Mutating a nanobody against a Hyphomicrobiales RNA-binding protein

The target was an RNA-binding protein from Hyphomicrobiales, or possibly one domain of it. The site combined a short helix, neighbouring strands and loops, and offered both charged and hydrophobic side chains.

Target sequence: MGRRGSSREPDAGDSGGLDTLRLDKWIWFARFQRAREACAELVRKGHVRVNGRRVTQPGSVVRIGDVLTLALPGETRVVEVISLAERREGSEAAAMLYRILESSSRQGRKND

Starting nanobody (VHH): QVQLVESGGGSVQPGGSLRLSCVVSGYTFNIIAYGWFRQVPGKGLEWVSGISRSSGKTYYADSVKGRFTISQDNAKNTVYLQMNSLKPEDTAMYYCAAITKLGGGELVQEYWGKGTQVTVSS

Modelled complex:
Amino acid sequence: MGRRGSSREPDAGDSGGLDTLRLDKWIWFARFQRAREACAELVRKGHVRVNGRRVTQPGSVVRIGDVLTLALPGETRVVEVISLAERREGSEAAAMLYRILESSSRQGRKND
Amino acid sequence: QVQLVESGGGSVQPGGSLRLSCVVSGYTFNIIAYGWFRQVPGKGLEWVSGISRSSGKTYYADSVKGRFTISQDNAKNTVYLQMNSLKPEDTAMYYCAAITKLGGGELVQEYWGKGTQVTVSS
């Protein structure tokens, strides 16, 4: 059951409570890129799929349970969103936001 | 590599308590966080709780806040999940995960246990 609407309101705390979050913010909070604008550009260039569909709008929503395919420099990662966040925190907090479904093949050796 | 072994599962009545343990061994130096997940047969994994290894900061899914407490004893390489006020919907296979930081970048690797069953029914 897909959703087209978006919620841009962050919820309280690092424990979550959000139903949705902007795709570019989530990628930034999860630390897949250093700058928020680089996360938005990753999306605009078509390097992100959500549940198998390529998404080019950085403000598209993600929800817990969504599967993202990220075409990063030198590798592709498939991750499941396990939590949303209100802000960007350190590496330990960012690791709480997803689990890895696939990191791999030949590219995974290059920059893991 | 990292190995994780969960224990402490079992059957309890609603309102009961269980304490899960997860003993972690192997190359633990690069572990930055631990998590607990659960799975009902035929459903996807649900994240339950996490803890930052260095800071000890704890994180909980809304469905378990106030009822479950994650903790760690890094001297024993053990992670715990204290589960109080258990409900039938908490019935699941519970898995412990260790999250390691890969060198050079922000990317992580995850290691998983084989799970321990928790059943809450009258």

Residues are numbered sequentially along each chain, without an antibody numbering scheme. All structures and outcomes here were computed, and none was measured experimentally.

At the start, the binder's CDR1 and CDR2 gathered around target Glu92, while its framework residues Phe37, Leu45 and Trp47 covered target Ile82 and Arg99. CDR3 reached across target Arg31, Arg77, Ser91, Ala95 and Tyr98 to Ile100.

1. Benchmarked against the starting design, the T100V and E106D variant ranked higher for predicted binding. The binder's shorter Asp106 kept the packing and salt bridge with target Arg31 but gave up a hydrogen bond to Ser91. Binder position 100 had no steady contact as either residue. The pose shifted, bringing binder Ile32 against target Ser91 and breaking the hydrogen bond from binder Ser52 to target Glu92. Neither mutation could be credited alone, and both were carried forward.

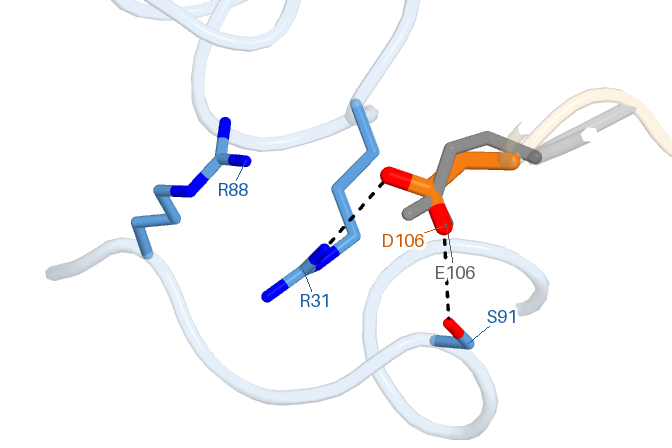
E106D beside target Arg31, Arg88 and Ser91, with the old side chain gray, the new one orange and the target's residues blue. Here and below, any dashes link polar atoms that lie close in one sampled model; the text counts only contacts that most of the models share.

2. The predicted effect of D106Q on binding was detrimental. Binder Asp106 had paired with target Arg31, whereas neutral Gln only grazed Arg31 and Arg34. The pose moved, trading several contacts elsewhere. This arginine-rich patch probably favored a carboxylate, and Asp106 stayed.

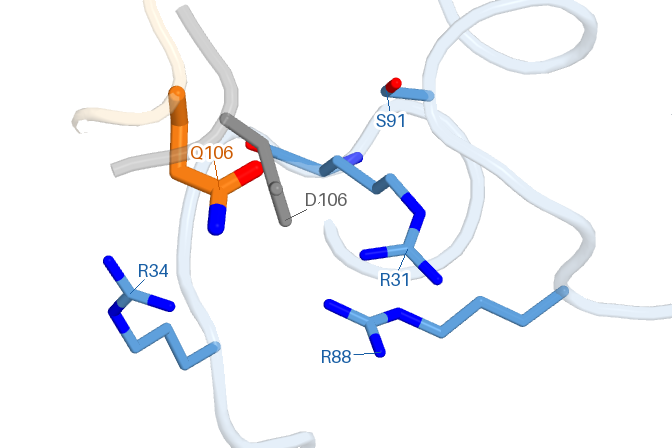
D106Q with target Arg31, Arg34, Arg88 and Ser91.

3. If tested, I32V with L102D would be expected to come out far behind the best design so far. Binder Ile32 had rested on target Ser91 and Glu92, and binder Leu102 had brushed target Arg77. The variant had no reliable pose, so the cost of trimming one side chain could not be separated from that of charging the other.

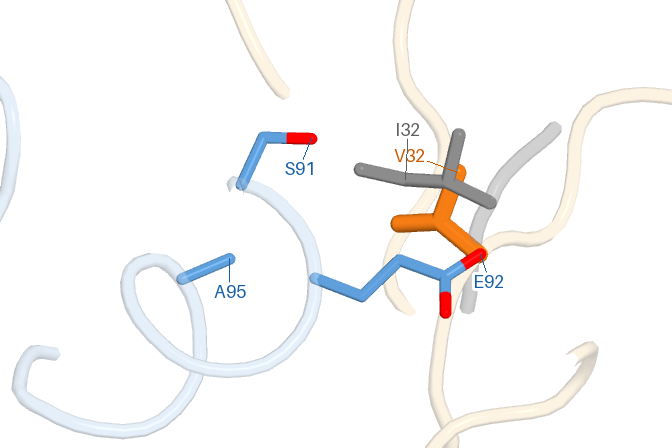
I32V with target Ser91, Glu92 and Ala95.

4. The R53K and L107Y variant was built from the best design so far and was predicted to be the weaker binder. Binder position 53 kept its backbone hydrogen bond to target Glu92. Binder Leu107 had lain against target Phe32 and Glu75, while Tyr met Glu75 and Arg77 in a shifted pose, and binder Glu110 came off target Arg99. Losing the hydrophobic contact with Phe32 may have contributed.

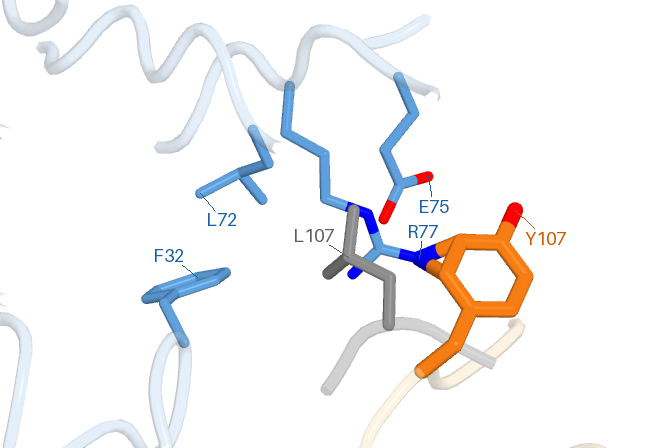
L107Y with target Phe32, Leu72, Glu75 and Arg77.

5. S52D with V108I was predicted to strongly disfavor complex formation, and no convincing pose emerged. Binder Ser52 had sat against target Glu92, where an Asp would bring like charges together. Binder Val108 had made a backbone hydrogen bond to target Arg77 and packed against Tyr98, where Ile might have been crowded. Either could have been responsible.

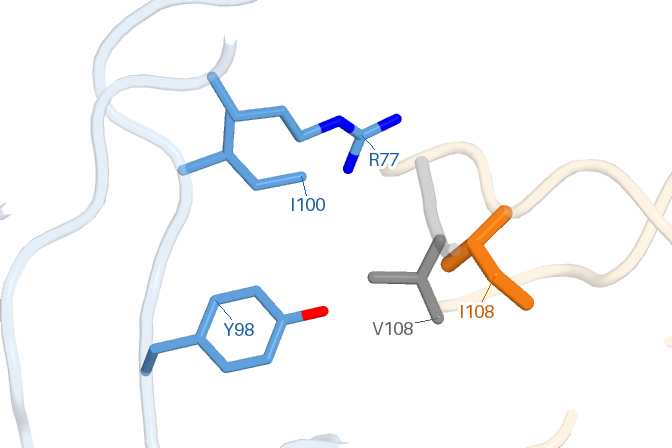
V108I laid onto the earlier design's pose, with target Arg77, Tyr98 and Ile100.

6. Y34R with I51P rendered the binder far less potent in the prediction, leaving its placement uncertain. Binder Tyr34 and Ile51 had only skimmed target Met96, so lost contacts explained little. Both positions usually support the nanobody fold, which a charge or a proline in a strand might have disturbed.

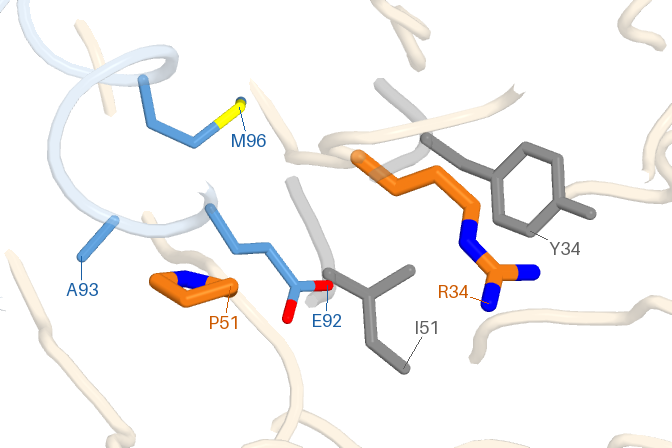
I51P and Y34R with target Glu92, Ala93 and Met96.

7. Benchmarked against the best design so far, the A33F and Y59N variant ranked far lower for predicted binding. Binder Tyr59 had packed against target Met96, with binder Ala33 just in reach of it. The nanobody now docked differently, with Phe33 on target Val78, Leu101 and Glu102, and Asn59 on Leu101. Added bulk at one position and a lost ring at the other may have spoiled the fit against the helix.

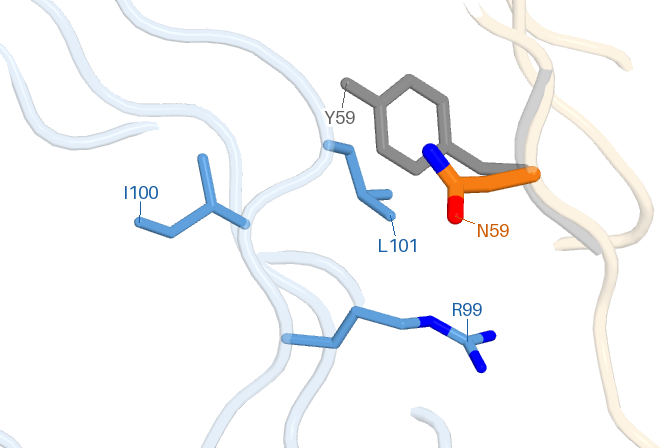
Y59N with target Arg99, Ile100 and Leu101, the old binder laid onto the new pose.

8. The computed effect of Q109E on binding was favorable. Binder Gln109 had lightly touched target Ile100 and Asp112, and Glu, in a shifted pose, grazed only Ile100. Direct contacts did not explain the gain, but a negative charge may have suited the target's nearby basic tail. Glu109 was carried forward.

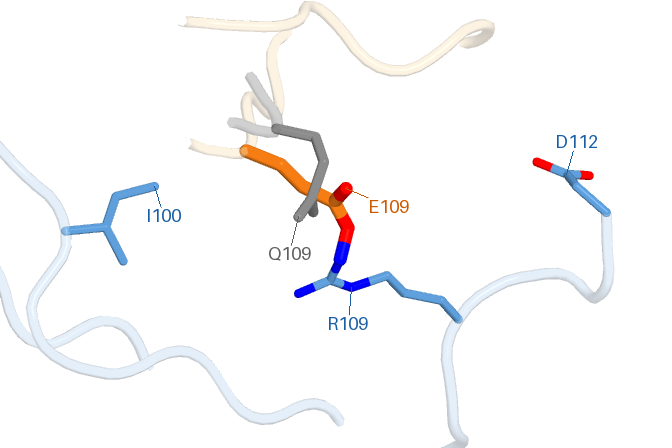
Q109E with target Ile100, Arg109 and Asp112.

9. Put to the test, E109W with E110F would be expected to fall far behind the best design so far. Binder Glu109 had been peripheral, but Glu110 had packed against target Arg99 and Ile100 and hydrogen-bonded to the Ile100 backbone. The variant found no dependable pose. It had exchanged two acids for bulky rings, and a Phe side chain could not have made that hydrogen bond.

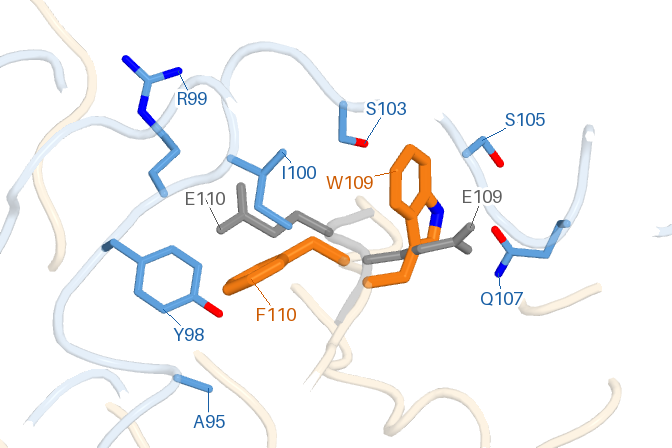
E110F and E109W with target Ala95, Tyr98, Arg99, Ile100, Ser103, Ser105 and Gln107.

10. The E110R variant, made from the best design so far, was predicted to be much the weaker binder and could not be placed with confidence. Binder Glu110 had accepted a hydrogen bond from the backbone of target Ile100, which an Arg side chain cannot do. Arg would also have put a long, positive group beside target Arg99.

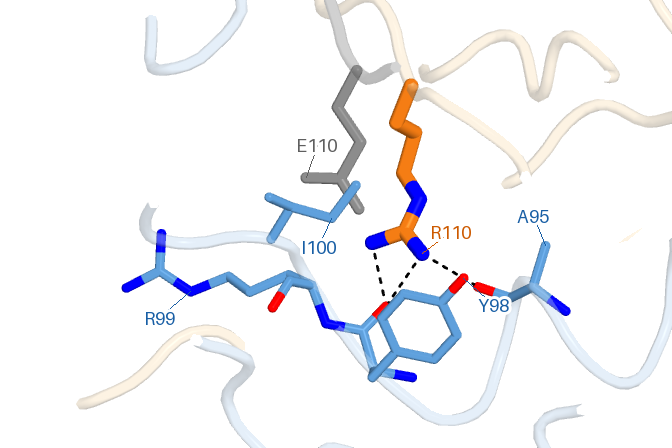
E110R with target Ala95, Tyr98, Arg99 and Ile100.

11. E109R likely disfavored complex formation, according to the prediction. Like Glu before it, the binder's Arg109 made only glancing contact with target Ile100. With Glu now ahead of both Gln and Arg, a longer-range electrostatic preference seemed plausible, perhaps involving target Arg106 and Arg109.

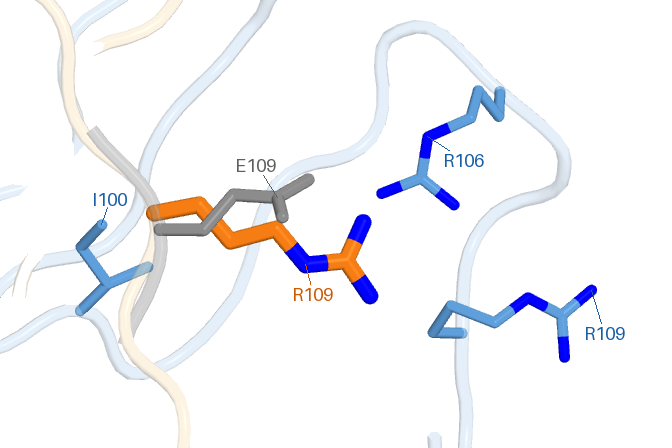
E109R with target Ile100, Arg106 and Arg109.

12. V108Y with E110F left the binder far less potent in the model, with no trustworthy pose. Binder Val108 and Glu110 had held CDR3 to the target through hydrogen bonds at Arg77 and Ile100 and packing on Tyr98 to Ile100. Two aromatic rings may have been too large for so close an approach, though their effects were not separated.

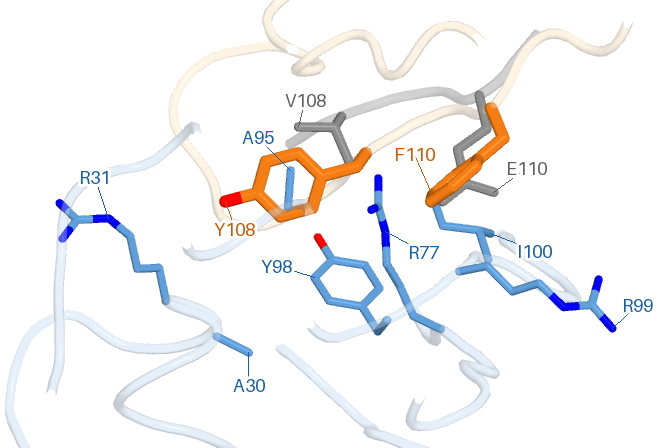
E110F and V108Y laid onto the earlier design's pose, with target Ala30, Arg31, Arg77, Ala95, Tyr98, Arg99 and Ile100.

13. Against the best design so far, the V108T and E110Y variant ranked far lower for predicted binding, and its pose was unresolved. Thr matched binder Val108 in shape but would have brought a hydroxyl to target Tyr98. Tyr at binder position 110 would have put a ring where Glu had reached the target's Ile100 backbone. Every aromatic tried there had fared badly, though always alongside a second mutation.

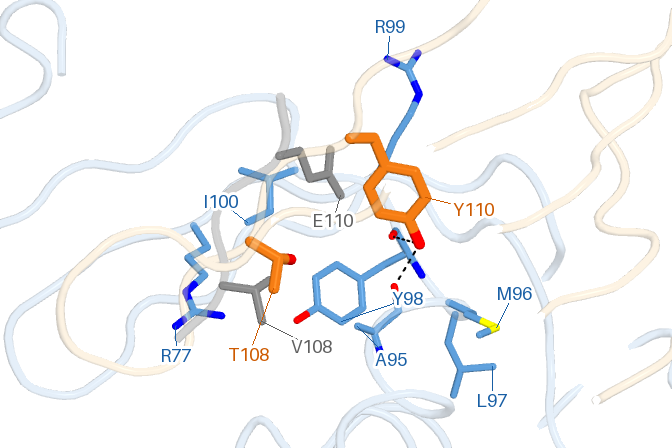
E110Y and V108T with target Arg77 and the stretch from Ala95 to Ile100.

14. The predicted effect of R53K on binding was about neutral. Binder Arg53 had made little contact with target Glu92 in the current pose, and Lys hydrogen-bonded to it through the backbone, which needs no particular side chain. Arg53 was kept. The result suggested that L107Y had caused the loss in variant 4, although that design lacked Glu109.

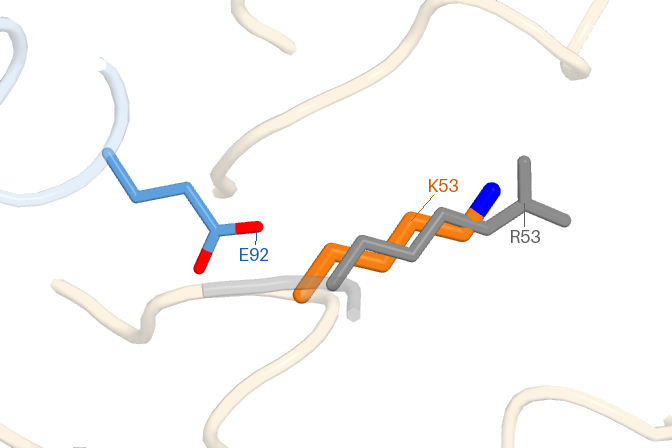
R53K with target Glu92.

15. If tested, I99T with E110Q would be expected to come out ahead of the best design so far. Binder Thr99 packed against target Ala95, as Ile had. Binder Gln110 lost the packing on target Arg99 but kept that on Ile100, and it hydrogen-bonded to the backbone of Ala95 and Tyr98 as well as Ile100. An amide both donates and accepts hydrogen bonds, which plausibly suited this exposed backbone. In the shifted pose, binder Ala33 met target Glu92, Leu45 met Ile82, and Trp47 moved from Ile82 to Met96. Both mutations were carried forward, with their shares of the gain unknown.

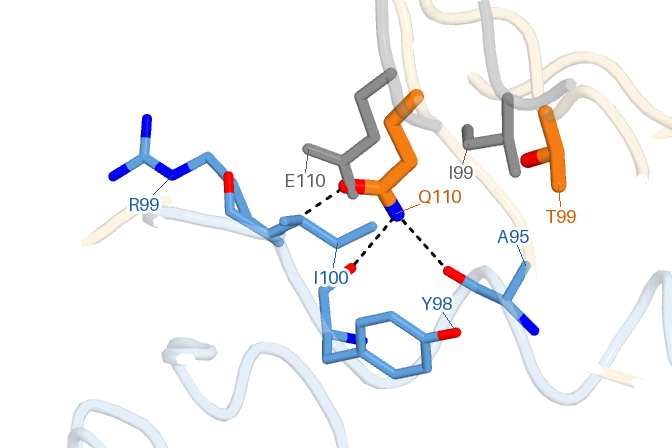
E110Q and I99T with target Ala95, Tyr98, Arg99 and Ile100.

16. The Q110R variant, built from this new best design, was predicted to be a far weaker binder. Binder Arg110 still bonded to the backbone of target Ala95 and Tyr98, but it lost both the hydrogen bond and the packing at Ile100. Binder Leu45 and Trp112 also came off target Ile82 and Arg99, respectively. As in variant 10, the position seemed to need a hydrogen-bond acceptor, and Arg's length and charge may have added to the cost.

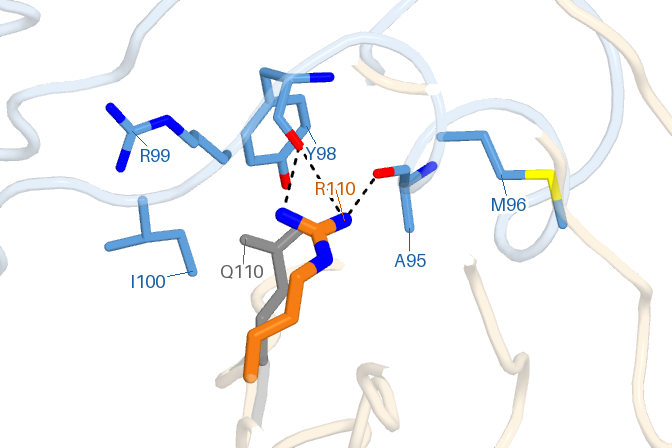
Q110R with target Ala95, Met96, Tyr98, Arg99 and Ile100.

17. I32Y with L102I was predicted to disfavor complex formation. Binder Tyr32 lay on target Ser91 and Glu92 just as Ile had, while binder position 102 lost its faint contact with target Arg77. Binder Ser52 even regained its hydrogen bond to target Glu92, so the contacts offered no clear explanation.

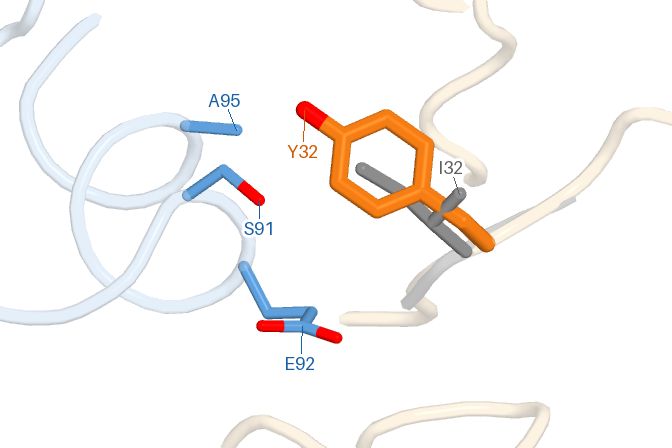
I32Y with target Ser91, Glu92 and Ala95.

18. I32V with A33L rendered the binder far less potent by prediction. Binder Val32 lost target Ser91 and scarcely reached Glu92, while binder Leu33 added target Met96 to Ala's contact with Glu92. Binder Ser52 exchanged packing on that glutamate for a hydrogen bond. Shrinking one side chain and enlarging its neighbour may have upset the fit to the helix, but neither was tried alone.

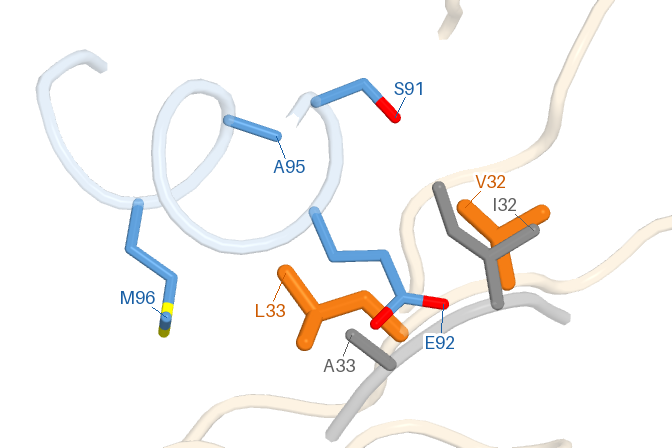
A33L and I32V with target Ser91, Glu92, Ala95 and Met96.

The best design overall was variant 15, carrying I99T, T100V, E106D, Q109E and E110Q, all in CDR3. Its predicted binding ranked far above the start, and its interface was modelled with confidence.

Final nanobody: QVQLVESGGGSVQPGGSLRLSCVVSGYTFNIIAYGWFRQVPGKGLEWVSGISRSSGKTYYADSVKGRFTISQDNAKNTVYLQMNSLKPEDTAMYYCAATVKLGGGDLVEQYWGKGTQVTVSS

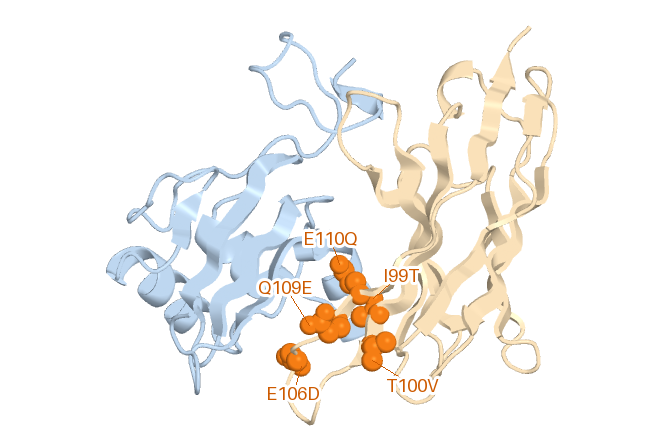
The final complex, with the target pale blue, the binder pale orange and the side chains that differ from the start as orange spheres.

The predictions favored a CDR3 with an acid at position 106 facing target Arg31, and another at 109, probably for its charge. At binder position 110 they favored a polar side chain able to accept a hydrogen bond from the target's Ile100 backbone. Gln, together with Thr99, did best and also reached the backbone of Ala95 and Tyr98. Binder Leu107 lay on target Glu75, and Val108 held target Arg77 through a backbone hydrogen bond.

Against the target's helix, the favored binder kept Ile32 on Ser91 and Glu92, small Ala33 and Ser52 on Glu92, and Tyr59 on Ala93. Those preferences, like the ones at 107 and 108, rested on paired mutations. The binder's hydrophobic framework residues Phe37, Leu45, Trp47 and Trp112 covered target Ile82, Met96 and Arg99 and were never varied.

The predictions argued most directly against Arg at binder position 109 or 110 and against losing the charge at 106. Less certainly, they disfavored aromatic rings from 107 to 110, extra bulk at 33 and an acid facing target Glu92.